Scientist: The target is GD13993, from the melanogaster subgroup: MPTFEEIVEKAKNFKNLPSKEEFLEFYGYYKQATVGDCNIEEPEDEEKKARYNAWKSKAGLTAEDAKAYYIEVYKKYAPQYE

The starting antibody Fv, numbered sequentially along each chain, is: VH: QVQLVESGPGLVQPSQSLSITCTVSGFSLSSYPYHWVRQSPGKGLEWLGVIAWFDLKFYNAAFISRLSITKDNSKSQVFFKMNSLQPNDTAVYYCDRADGPTRGFEYWGQGTLVTVSA VL: DVLMTQSPLSLPVSLGDQASISCRSSQTLQNSNGTNLLEWYLQKPGQSPKLLIYKASNRSYGVPDRFSGSGSGTDFTLKISRVEAEDLGVYYCFQRRHRPYTFGGGTKLEIK

Modelled complex:
């Protein structure tokens, strides 16, 4: 089975852009998995705020669980981007 | 109404850099992907790259060593920079907006002619 | 890179005729979900290209229903049921399945 790190690389190499919502779903689990609970103040910039909210919404997940959810998000979306 | 306007230098000397600004009006820049395409008599239409939400970028591999696409959401501008221009880079350069990641280019600028002198 | 081959290179017509333009790709443009990532554009003299069709068969906003796209995989067709003067120009197919995305060489629709 591919590792989390391998799946992250595959998602970065999608043949087409993910939607904004798909990107944010990947981003939230990625930040929770690699950093842990959101530890920044809410930003003012629209795009930074969207990333902040996606990350903050995953608070409380362990790194192991966040990695597992990231892989499930990848499996959900990958067919259309391969 | 959505409008995209390219602003570029017109004439560029060989080996110099090209900078083009695409100014977008009518909608938020952060909501859409912006593609760059050029058109020349010798090579026709060529896709150069895209920038989208969260600064996601893809470049045409043939140009990746000399191409940089950036944006400034607060100014509603997308920036195209290409280094080391040669005469065969002479083309009309377009910025284009797609309505989504797999949607077509619904909006095109008028294009800006860039000529690289001999 | 995916090669996009259009035929014919020039298509002379009379107004009111049906026109048919072919585009073939060197690799399948269909993704794993069955979506064909193929677009058609019209460029009139002195103008930027204009999107007509995306995903092989979907008309863009404001495009008349006399334009229809069809095909799958590697073979695609644009049909115009009744050519009008405003339809004249160069038609390009464009693939969005494989990076770098690539255009066809164009088909010029012109009056006999």
């Amino acid at each position: 089975m591919p590792t989390f790190e391998e799946i992250v690389e595959k998602a970065k190499n999608f043949k087409n852009l993910p939607s904004k919502e798909e990107f944010l779903e990947f981003y939230g689990y990625y930040k929770q998995a690699t950093v842990g609970d959101c530890n920044i103040e809410e930003p003012e910039d629209e795009e930074k705020k969207a990333r902040y909210n996606a990350w903050k919404s995953k608070a409380g997940l362990t790194a192991e669980d966040a990695k597992a959810y990231y892989i499930e998000v990848y499996k959900k979306y990958a067919p259309q981007y391969e | 109404q959505v409008q995209l306007v390219e602003s570029g230098p017109g004439l560029v000397q060989p080996s110099q850099s090209l900078s083009i600004t695409c100014t977008v009006s009518g909608f938020s820049l952060s909501s859409y992907p912006y593609h760059w395409v050029r058109q020349s008599p010798g090579k026709g239409l060529e896709w150069l790259g895209v920038i989208a939400w969260f600064d996601l970028k893809f470049y045409n591999a043939a140009f990746i060593s000399r191409l940089s696409i950036t944006k400034d959401n607060s100014k509603s501008q997308v920036f195209f920079k290409m280094n080391s221009l040669q005469p065969n880079d002479t083309a009309v350069y377009y910025c284009d907006r797609a309505d989504g990641p797999t949607r077509g280019f619904e909006y095109w600028g008028q294009g800006t002619l860039v000529t690289v002198s001999a | 890179d995916v090669l996009m081959t259009q035929s014919p290179l020039s298509l002379p017509v009379s107004l009111g005729d049906q026109a048919s333009i072919s585009c073939r790709s060197s690799q399948t443009l269909q993704n794993s979900n069955g979506t064909n990532l193929l677009e058609w554009y019209l460029q009139k003299p002195g103008q930027s290209p204009k999107l007509l069709i995306y995903k092989a068969s979907n008309r863009s906003y404001g495009v008349p229903d006399r334009f229809s796209g069809s095909g799958s995989g590697t073979d695609f067709t644009l049909k115009i049921s009744r050519v009008e003067a405003e339809d004249l120009g160069v038609y390009y197919c464009f693939q969005r399945r494989h990076r770098p995305y690539t255009f066809g060489g164009g088909t010029k629709l012109e009056i006999k």

All structures and binding effects here are predicted, not measured.

The first variant pairs heavy Ser30Ala with heavy Trp53Tyr. Ser30 hydrogen-bonds to target Glu46 and touches Glu47, while Trp53 bonds to the backbone of target Pro18 and lies against Ser19 and Lys20. Is it correct to expect this to outperform the starting design?

Colleague: Correct; it is predicted to do far better, and becomes the incumbent. Ala30 gives up the Glu46 bond but still touches Glu47. Tyr53 keeps the tryptophan's contacts and adds a bond to the target's Lys20 backbone. A smaller ring with a hydroxyl may fit this stretch better, though either replacement could be responsible.

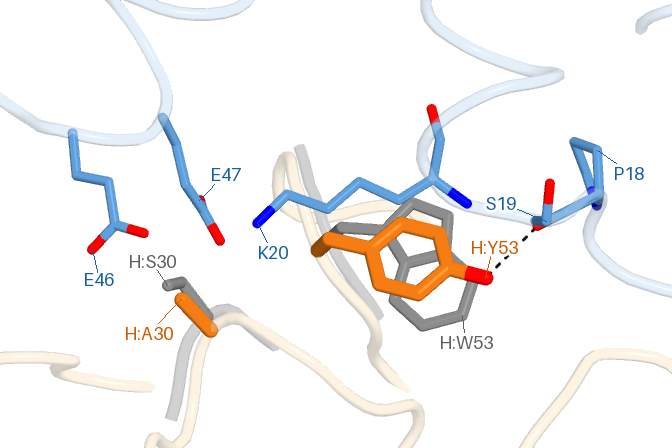
Heavy Trp53Tyr and Ser30Ala near target Pro18, Lys20 and Glu47, with old side chains gray, new ones orange and target residues blue. Each close-up shows one of several predicted models, with close polar atoms joined by dashes; the text counts only contacts that most of the models share.

Scientist: Next come heavy Tyr53His and Phe54Ile. Tyr53 holds target Pro18 through Lys20. Phe54 nestles among target Lys20, Phe23, Leu24, Glu47, Ala50 and Arg51, and its backbone bonds to Glu47. Should we expect a downgrade from the incumbent?

Colleague: Yes, a large predicted downgrade. No reliable binding arrangement emerges, so I can't describe new contacts. Shrinking both neighboring aromatics may remove an anchor.

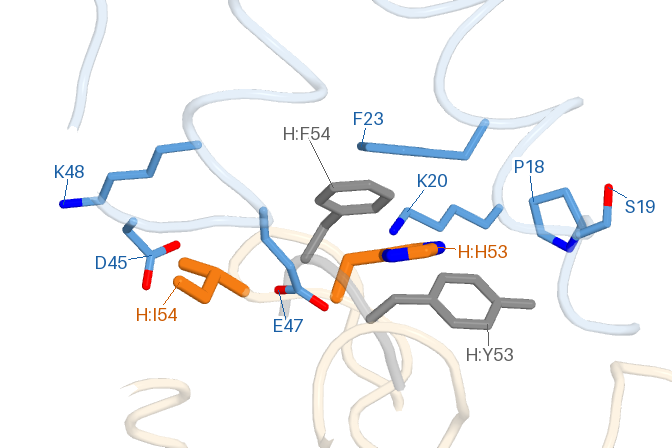
Heavy Tyr53His and Phe54Ile near target Pro18, Lys20, Phe23 and Glu47.

Scientist: Heavy Phe58 rests against target Leu17. Is Phe58Arg predicted to be an upgrade or a downgrade?

Colleague: An upgrade, and it is carried forward. Arg58 still touches Leu17 and also hydrogen-bonds to the backbone of target Lys12. Its long stem probably stands in for the ring while its tip reaches a carbonyl that phenylalanine cannot bond to.

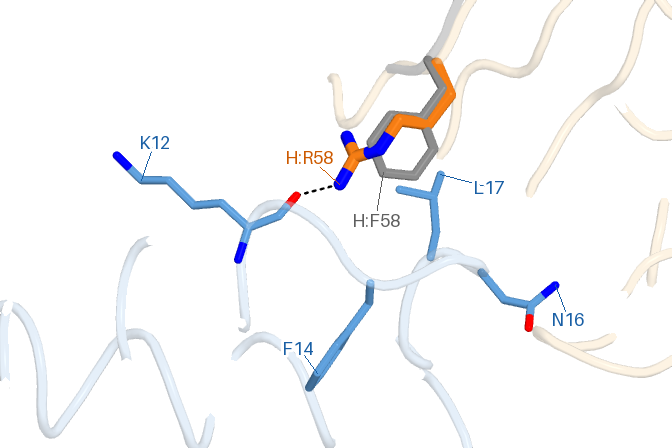
Heavy Phe58Arg beside target Lys12 and Leu17.

Scientist: Light Arg97 bonds to the backbone of target Glu82 but sits near the similarly charged Lys15. Does the Arg97Ser variant bind more tightly than the incumbent?

Colleague: No, predicted binding is essentially unchanged, so arginine stays. Ser97 only grazes Lys15. Relieving the repulsion and losing the hydrogen bond may roughly cancel.

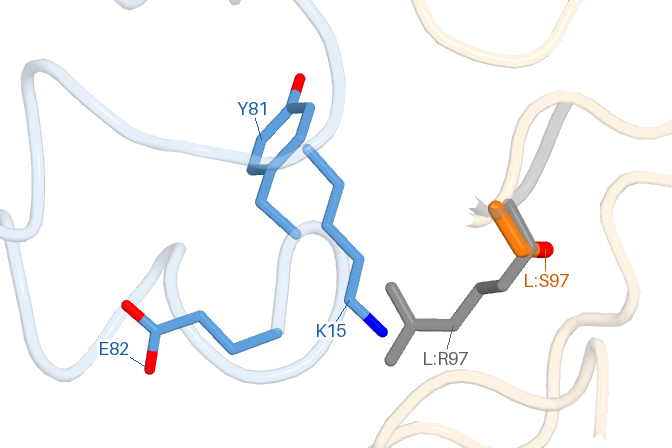
Light Arg97Ser near target Lys15 and Glu82.

Scientist: Now take heavy Ser31Asp and Pro33Ile with light Ser32Gly and Asn33Ala. Neither old heavy residue has a steady target contact. Both light residues touch target Pro79, and Ser32 bonds to it backbone to backbone. Is it correct that this outperforms the incumbent?

Colleague: Correct, in the predictions, and all four replacements are kept. Heavy Asp31 forms a salt bridge with target Lys20, while Ile33 makes no lasting contact. Light Gly32 retains the backbone bond, and Ala33 adds its own to Pro79 while touching Gln80. The charge pairing and a closer-fitting light loop are both plausible causes.

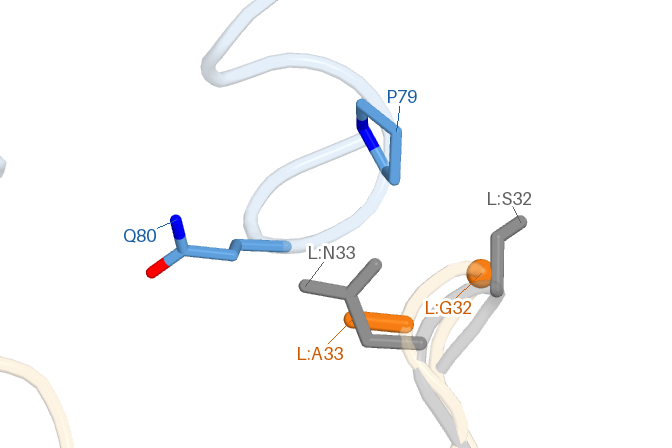
Light Ser32Gly and Asn33Ala beside target Pro79 and Gln80.

Scientist: Consider heavy Ala30Asn, Phe54Tyr and Pro101Met with light Arg97Asn. Ala30 touches target Glu47, Phe54 fills its pocket around Phe23, Pro101 lies against Leu17, Pro18, Ser19 and Tyr81, and Arg97 bonds to Glu82. Should this be considered a downgrade?

Colleague: Yes, it is expected to be far worse. Heavy Asn30 and light Asn97 bond through their backbones to target Lys20 and Lys15 respectively, and Tyr54 keeps the ring's contacts. But Met101 loses steady contact, and heavy Lys71 loses its salt bridge to target Glu47. Those losses may outweigh the new bonds.

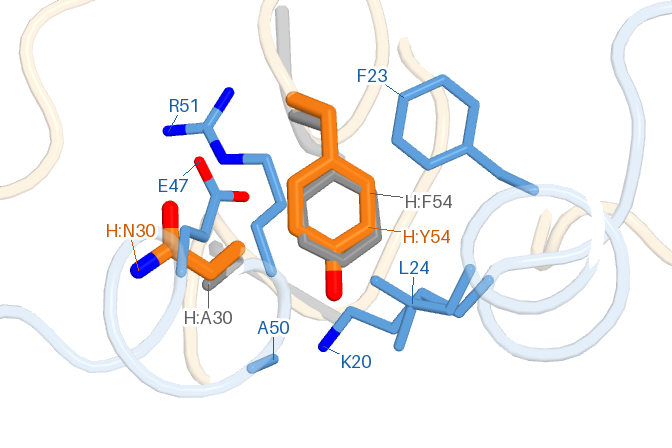
Heavy Phe54Tyr and Ala30Asn near target Lys20, Phe23 and Glu47.

Scientist: Light Asn31 touches target Gln80 and hydrogen-bonds to its backbone. Is Asn31Leu an upgrade or a downgrade?

Colleague: A large predicted downgrade. Leucine touches more of the target, spanning Gln80, Tyr81 and Glu82, but cannot make that bond. Light Arg97 also loses its bond to Glu82, and heavy Pro101 leaves target Leu17. A short polar side chain seems to position this loop in a way that extra nonpolar contact cannot.

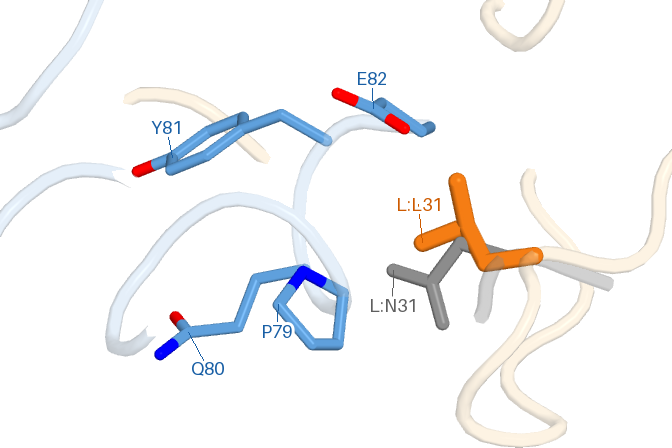
Light Asn31Leu beside target Gln80, Tyr81 and Glu82.

Scientist: Another variant combines heavy Tyr53Lys and Pro101Gly with light Gly32Pro and Arg99Phe. Tyr53 and Pro101 both meet target Pro18 and Ser19, while Gly32 and Arg99 bond to the backbones of target Pro79 and Phe14 respectively. Does it bind more tightly?

Colleague: No, predicted binding is much weaker. Lys53 touches only target Lys20, and Gly101 hardly reaches the target. Light Pro32, which has no amide hydrogen, touches Pro79 without bonding, and Phe99 trades its bond for contact with target Lys15. The cost is probably shared among these losses.

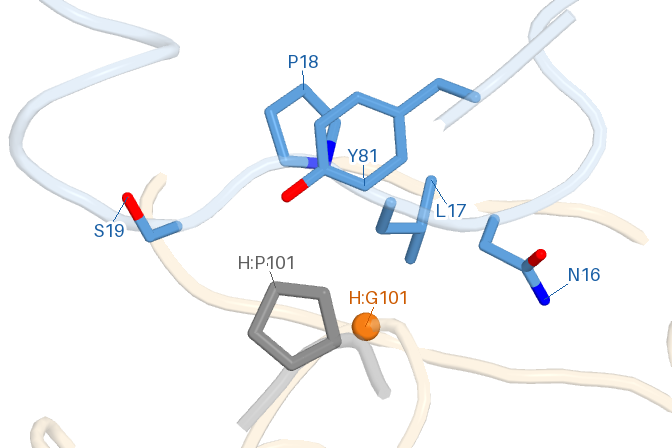
Heavy Pro101Gly near target Leu17, Pro18, Ser19 and Tyr81.

Scientist: What about heavy Tyr53Gly with light Tyr101Arg? The heavy tyrosine bonds to the backbones of target Pro18 and Lys20, and the light one to Asn16 and the Lys15 backbone. Is it correct that this beats the incumbent?

Colleague: Incorrect; it is predicted to underperform badly. Gly53 merely brushes target Glu47, and Arg101 keeps only the Asn16 bond. Small gains elsewhere apparently cannot make up for the tyrosines' hold on the target backbone.

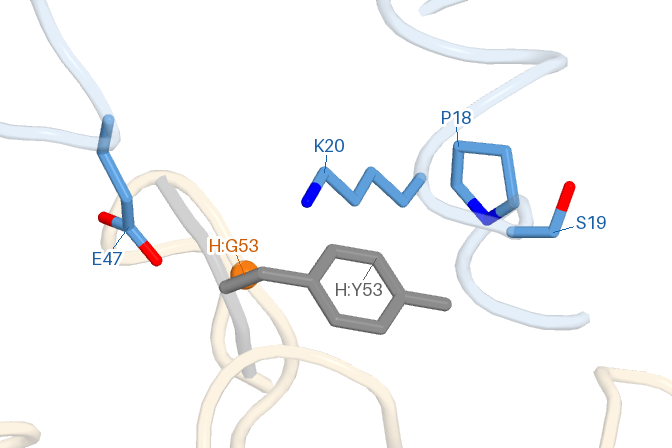
Heavy Tyr53Gly near target Pro18, Ser19, Lys20 and Glu47.

Scientist: Heavy Tyr53Glu comes with light Ala33Val. Tyr53 covers target Pro18 through Lys20, and Ala33 touches Pro79 and Gln80, bonding to the Pro79 backbone. Is this a downgrade?

Colleague: Yes, a predicted downgrade. Glu53 touches Lys20 without forming a salt bridge, and heavy Asp31 loses its own. Val33 keeps its packing but loses the bond. An opposite charge alone seems a poor substitute for the ring, though the branched valine may share the blame.

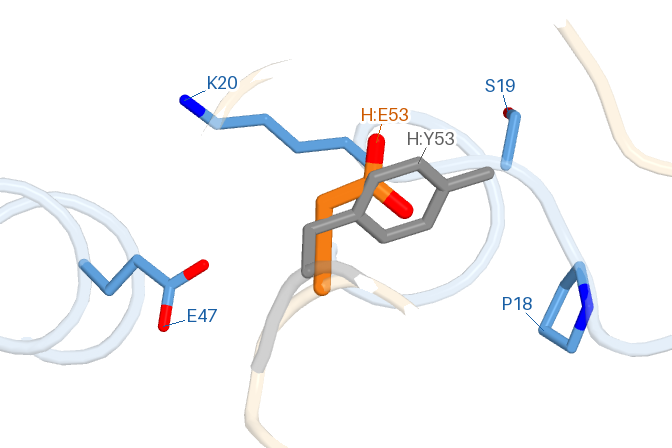
Heavy Tyr53Glu near target Pro18, Ser19 and Lys20.

Scientist: Light Gly32 bonds backbone to backbone with target Pro79. Is the reversal, Gly32Ser, an upgrade or a downgrade?

Colleague: Neither; it is modelled as a sideways move, and glycine stays. Serine keeps the bond and adds some contact with Pro79. The backbone seems to be what matters, suggesting that Ser32Gly contributed little to the earlier gain.

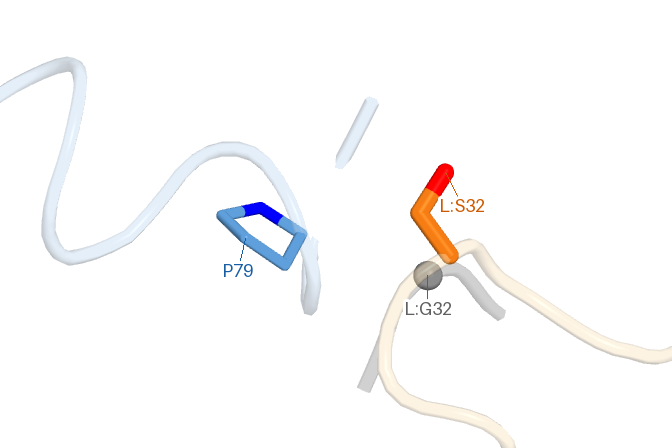
Light Gly32Ser beside target Pro79.

Scientist: Take heavy Asp31Ser and Arg58Leu with light Asn31Gln and Leu37Thr. Asp31 pairs with target Lys20, Arg58 holds Lys12 and Leu17, Asn31 bonds to Gln80, and Leu37 grazes Asn16. Does this bind more tightly?

Colleague: No, binding is expected to be far weaker. The salt bridge goes, Leu58 retains only Leu17, Gln31 scarcely reaches Gln80, and Thr37 has no steady partner. Light Gly32 also loses its bond to target Pro79. Glutamine keeps the amide, so length may matter at light 31, but this variant cannot isolate that.

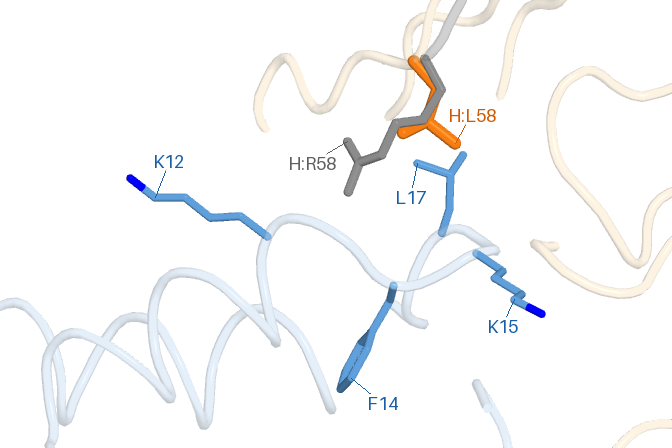
Heavy Arg58Leu near target Lys12 and Leu17.

Scientist: Next are heavy Asp31Glu and Leu56Arg. Asp31 pairs with target Lys20, and Leu56 sits against Leu17, Pro18 and Phe23. Is it correct that this outperforms the incumbent?

Colleague: Incorrect; it is predicted to underperform. Glu31 keeps the charge but has no steady contact. Arg56 still touches Leu17 and Phe23, but both it and heavy Tyr53 lose Pro18. The longer acid may be misaligned, and arginine may suit this nonpolar patch poorly.

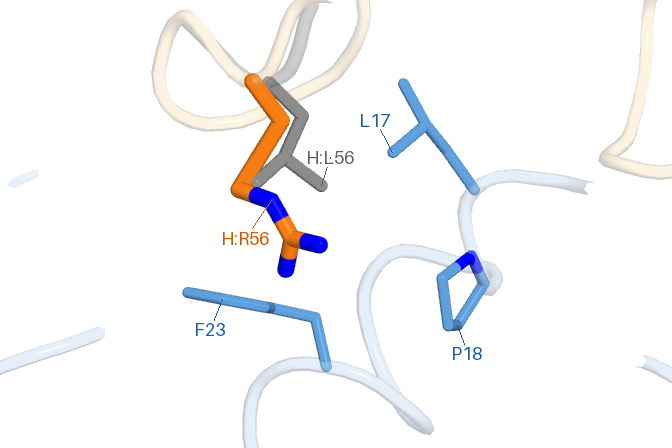
Heavy Leu56Arg near target Leu17, Pro18 and Phe23.

Scientist: Now heavy Leu29Val, Ala30Ser, Arg58Gln and Pro101Val. Leu29 has no steady partner, Ala30 touches target Glu47, Arg58 holds Lys12 and Leu17, and Pro101 spans Leu17 through Ser19 plus Tyr81. Should this count as a downgrade?

Colleague: Yes, a large one in the predictions. Val29 remains out of contact, Ser30 only skims the target, Gln58 bonds to the Phe14 backbone instead of Lys12, and Val101 loses Ser19. Such modest shifts don't fully explain the drop; altered loop shapes may contribute.

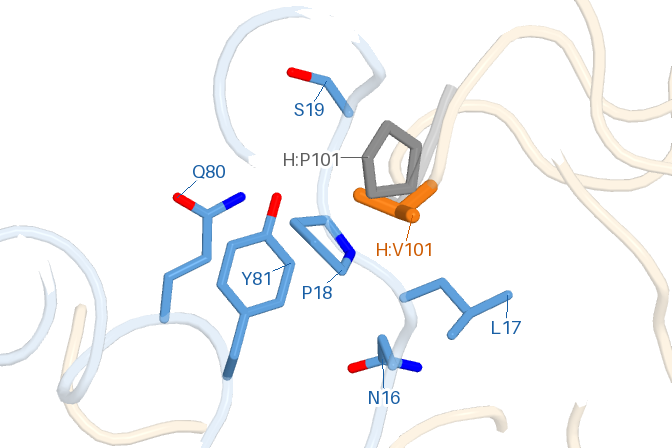
Heavy Pro101Val near target Leu17, Pro18, Ser19 and Tyr81.

Scientist: Heavy Phe54 sits between target Lys20, Phe23 and Leu24 on one side and Glu47, Ala50 and Arg51 on the other. Is Phe54Asn an upgrade or a downgrade?

Colleague: A predicted downgrade. Asn54 gains a hydrogen bond to Arg51 and still touches Phe23, but loses the rest of the pocket. Heavy Tyr53 shifts toward Phe23 and Leu24, abandoning Pro18 and Ser19. The phenyl ring probably both fills the pocket and keeps its neighbor in place.

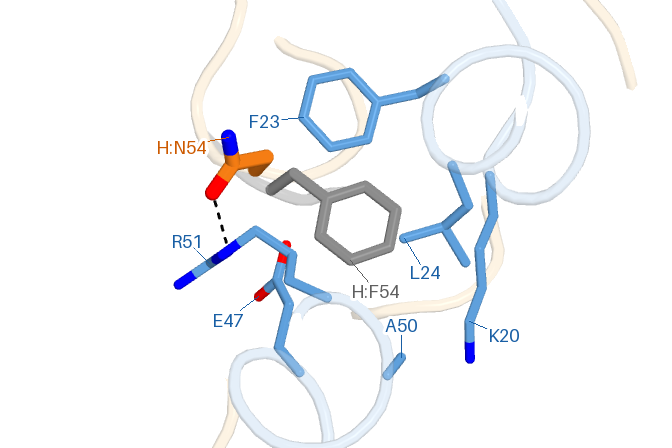
Heavy Phe54Asn among target Phe23, Leu24, Glu47 and Arg51.

Scientist: Consider heavy Asp31Pro, Phe54Leu and Leu56Trp with light Asn31Arg. The old residues engage target Lys20, the Phe23 pocket, the Leu17 patch and Gln80, respectively. Does this bind more tightly?

Colleague: No, predicted binding is much weaker, and no trustworthy arrangement is found. Disturbing so many contact points together is probably too much, and none can be singled out.

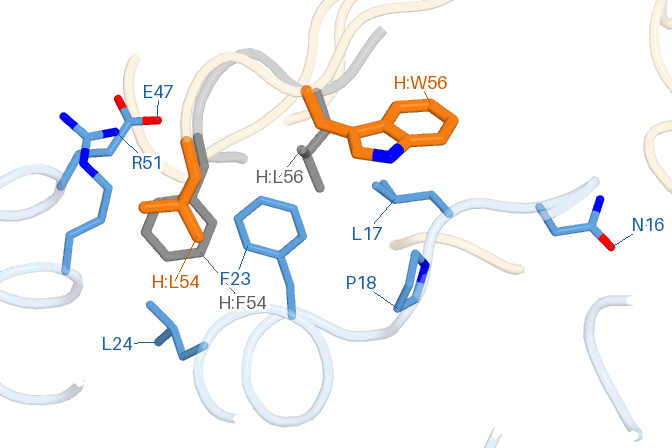
Heavy Phe54Leu and Leu56Trp near target Leu17, Pro18, Phe23 and Leu24.

Scientist: Which design comes out best?

Colleague: The incumbent, carrying heavy Ser30Ala, Ser31Asp, Pro33Ile, Trp53Tyr and Phe58Arg with light Ser32Gly and Asn33Ala. It is predicted to bind far better than the start, with a confidently modelled interface.

Its sequence is: VH: QVQLVESGPGLVQPSQSLSITCTVSGFSLADYIYHWVRQSPGKGLEWLGVIAYFDLKRYNAAFISRLSITKDNSKSQVFFKMNSLQPNDTAVYYCDRADGPTRGFEYWGQGTLVTVSA VL: DVLMTQSPLSLPVSLGDQASISCRSSQTLQNGAGTNLLEWYLQKPGQSPKLLIYKASNRSYGVPDRFSGSGSGTDFTLKISRVEAEDLGVYYCFQRRHRPYTFGGGTKLEIK

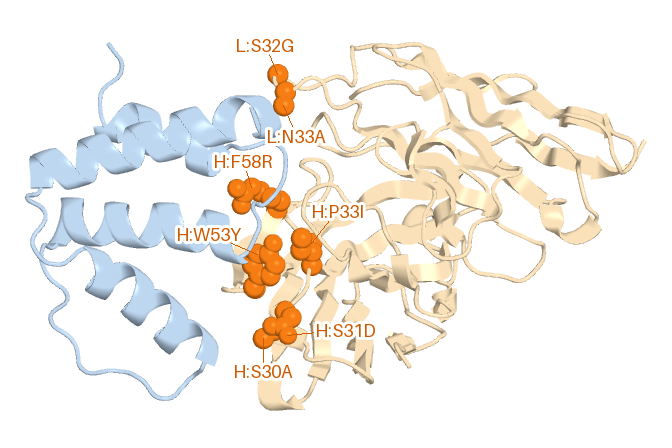
The final complex, with the target pale blue, the binder pale orange and side chains that differ from the start as orange spheres.

Scientist: So what does this target want from a binder?

Colleague: The predictions favor phenylalanine at heavy 54 in the pocket around target Phe23, and hydrogen bonds to exposed target backbone: heavy Arg58 to Lys12, light Asn31 to Gln80, and heavy Tyr53 to Pro18 and Lys20. Single replacements support the first three positions directly; Tyr53 changes only in combinations.

Combined variants also favor heavy Leu56 and Pro101 against target Leu17 and Pro18, a short acid at heavy 31 for Lys20, small residues at light 32 and 33 beside Pro79, and light Arg99 and Tyr101 along Phe14 to Asn16. Light 32 and 97 both tolerate serine.

The predictions argue against removing the rings at heavy 53 and 54, replacing heavy Pro101, enlarging light Asn31, or trading backbone hydrogen bonds for nonpolar contact.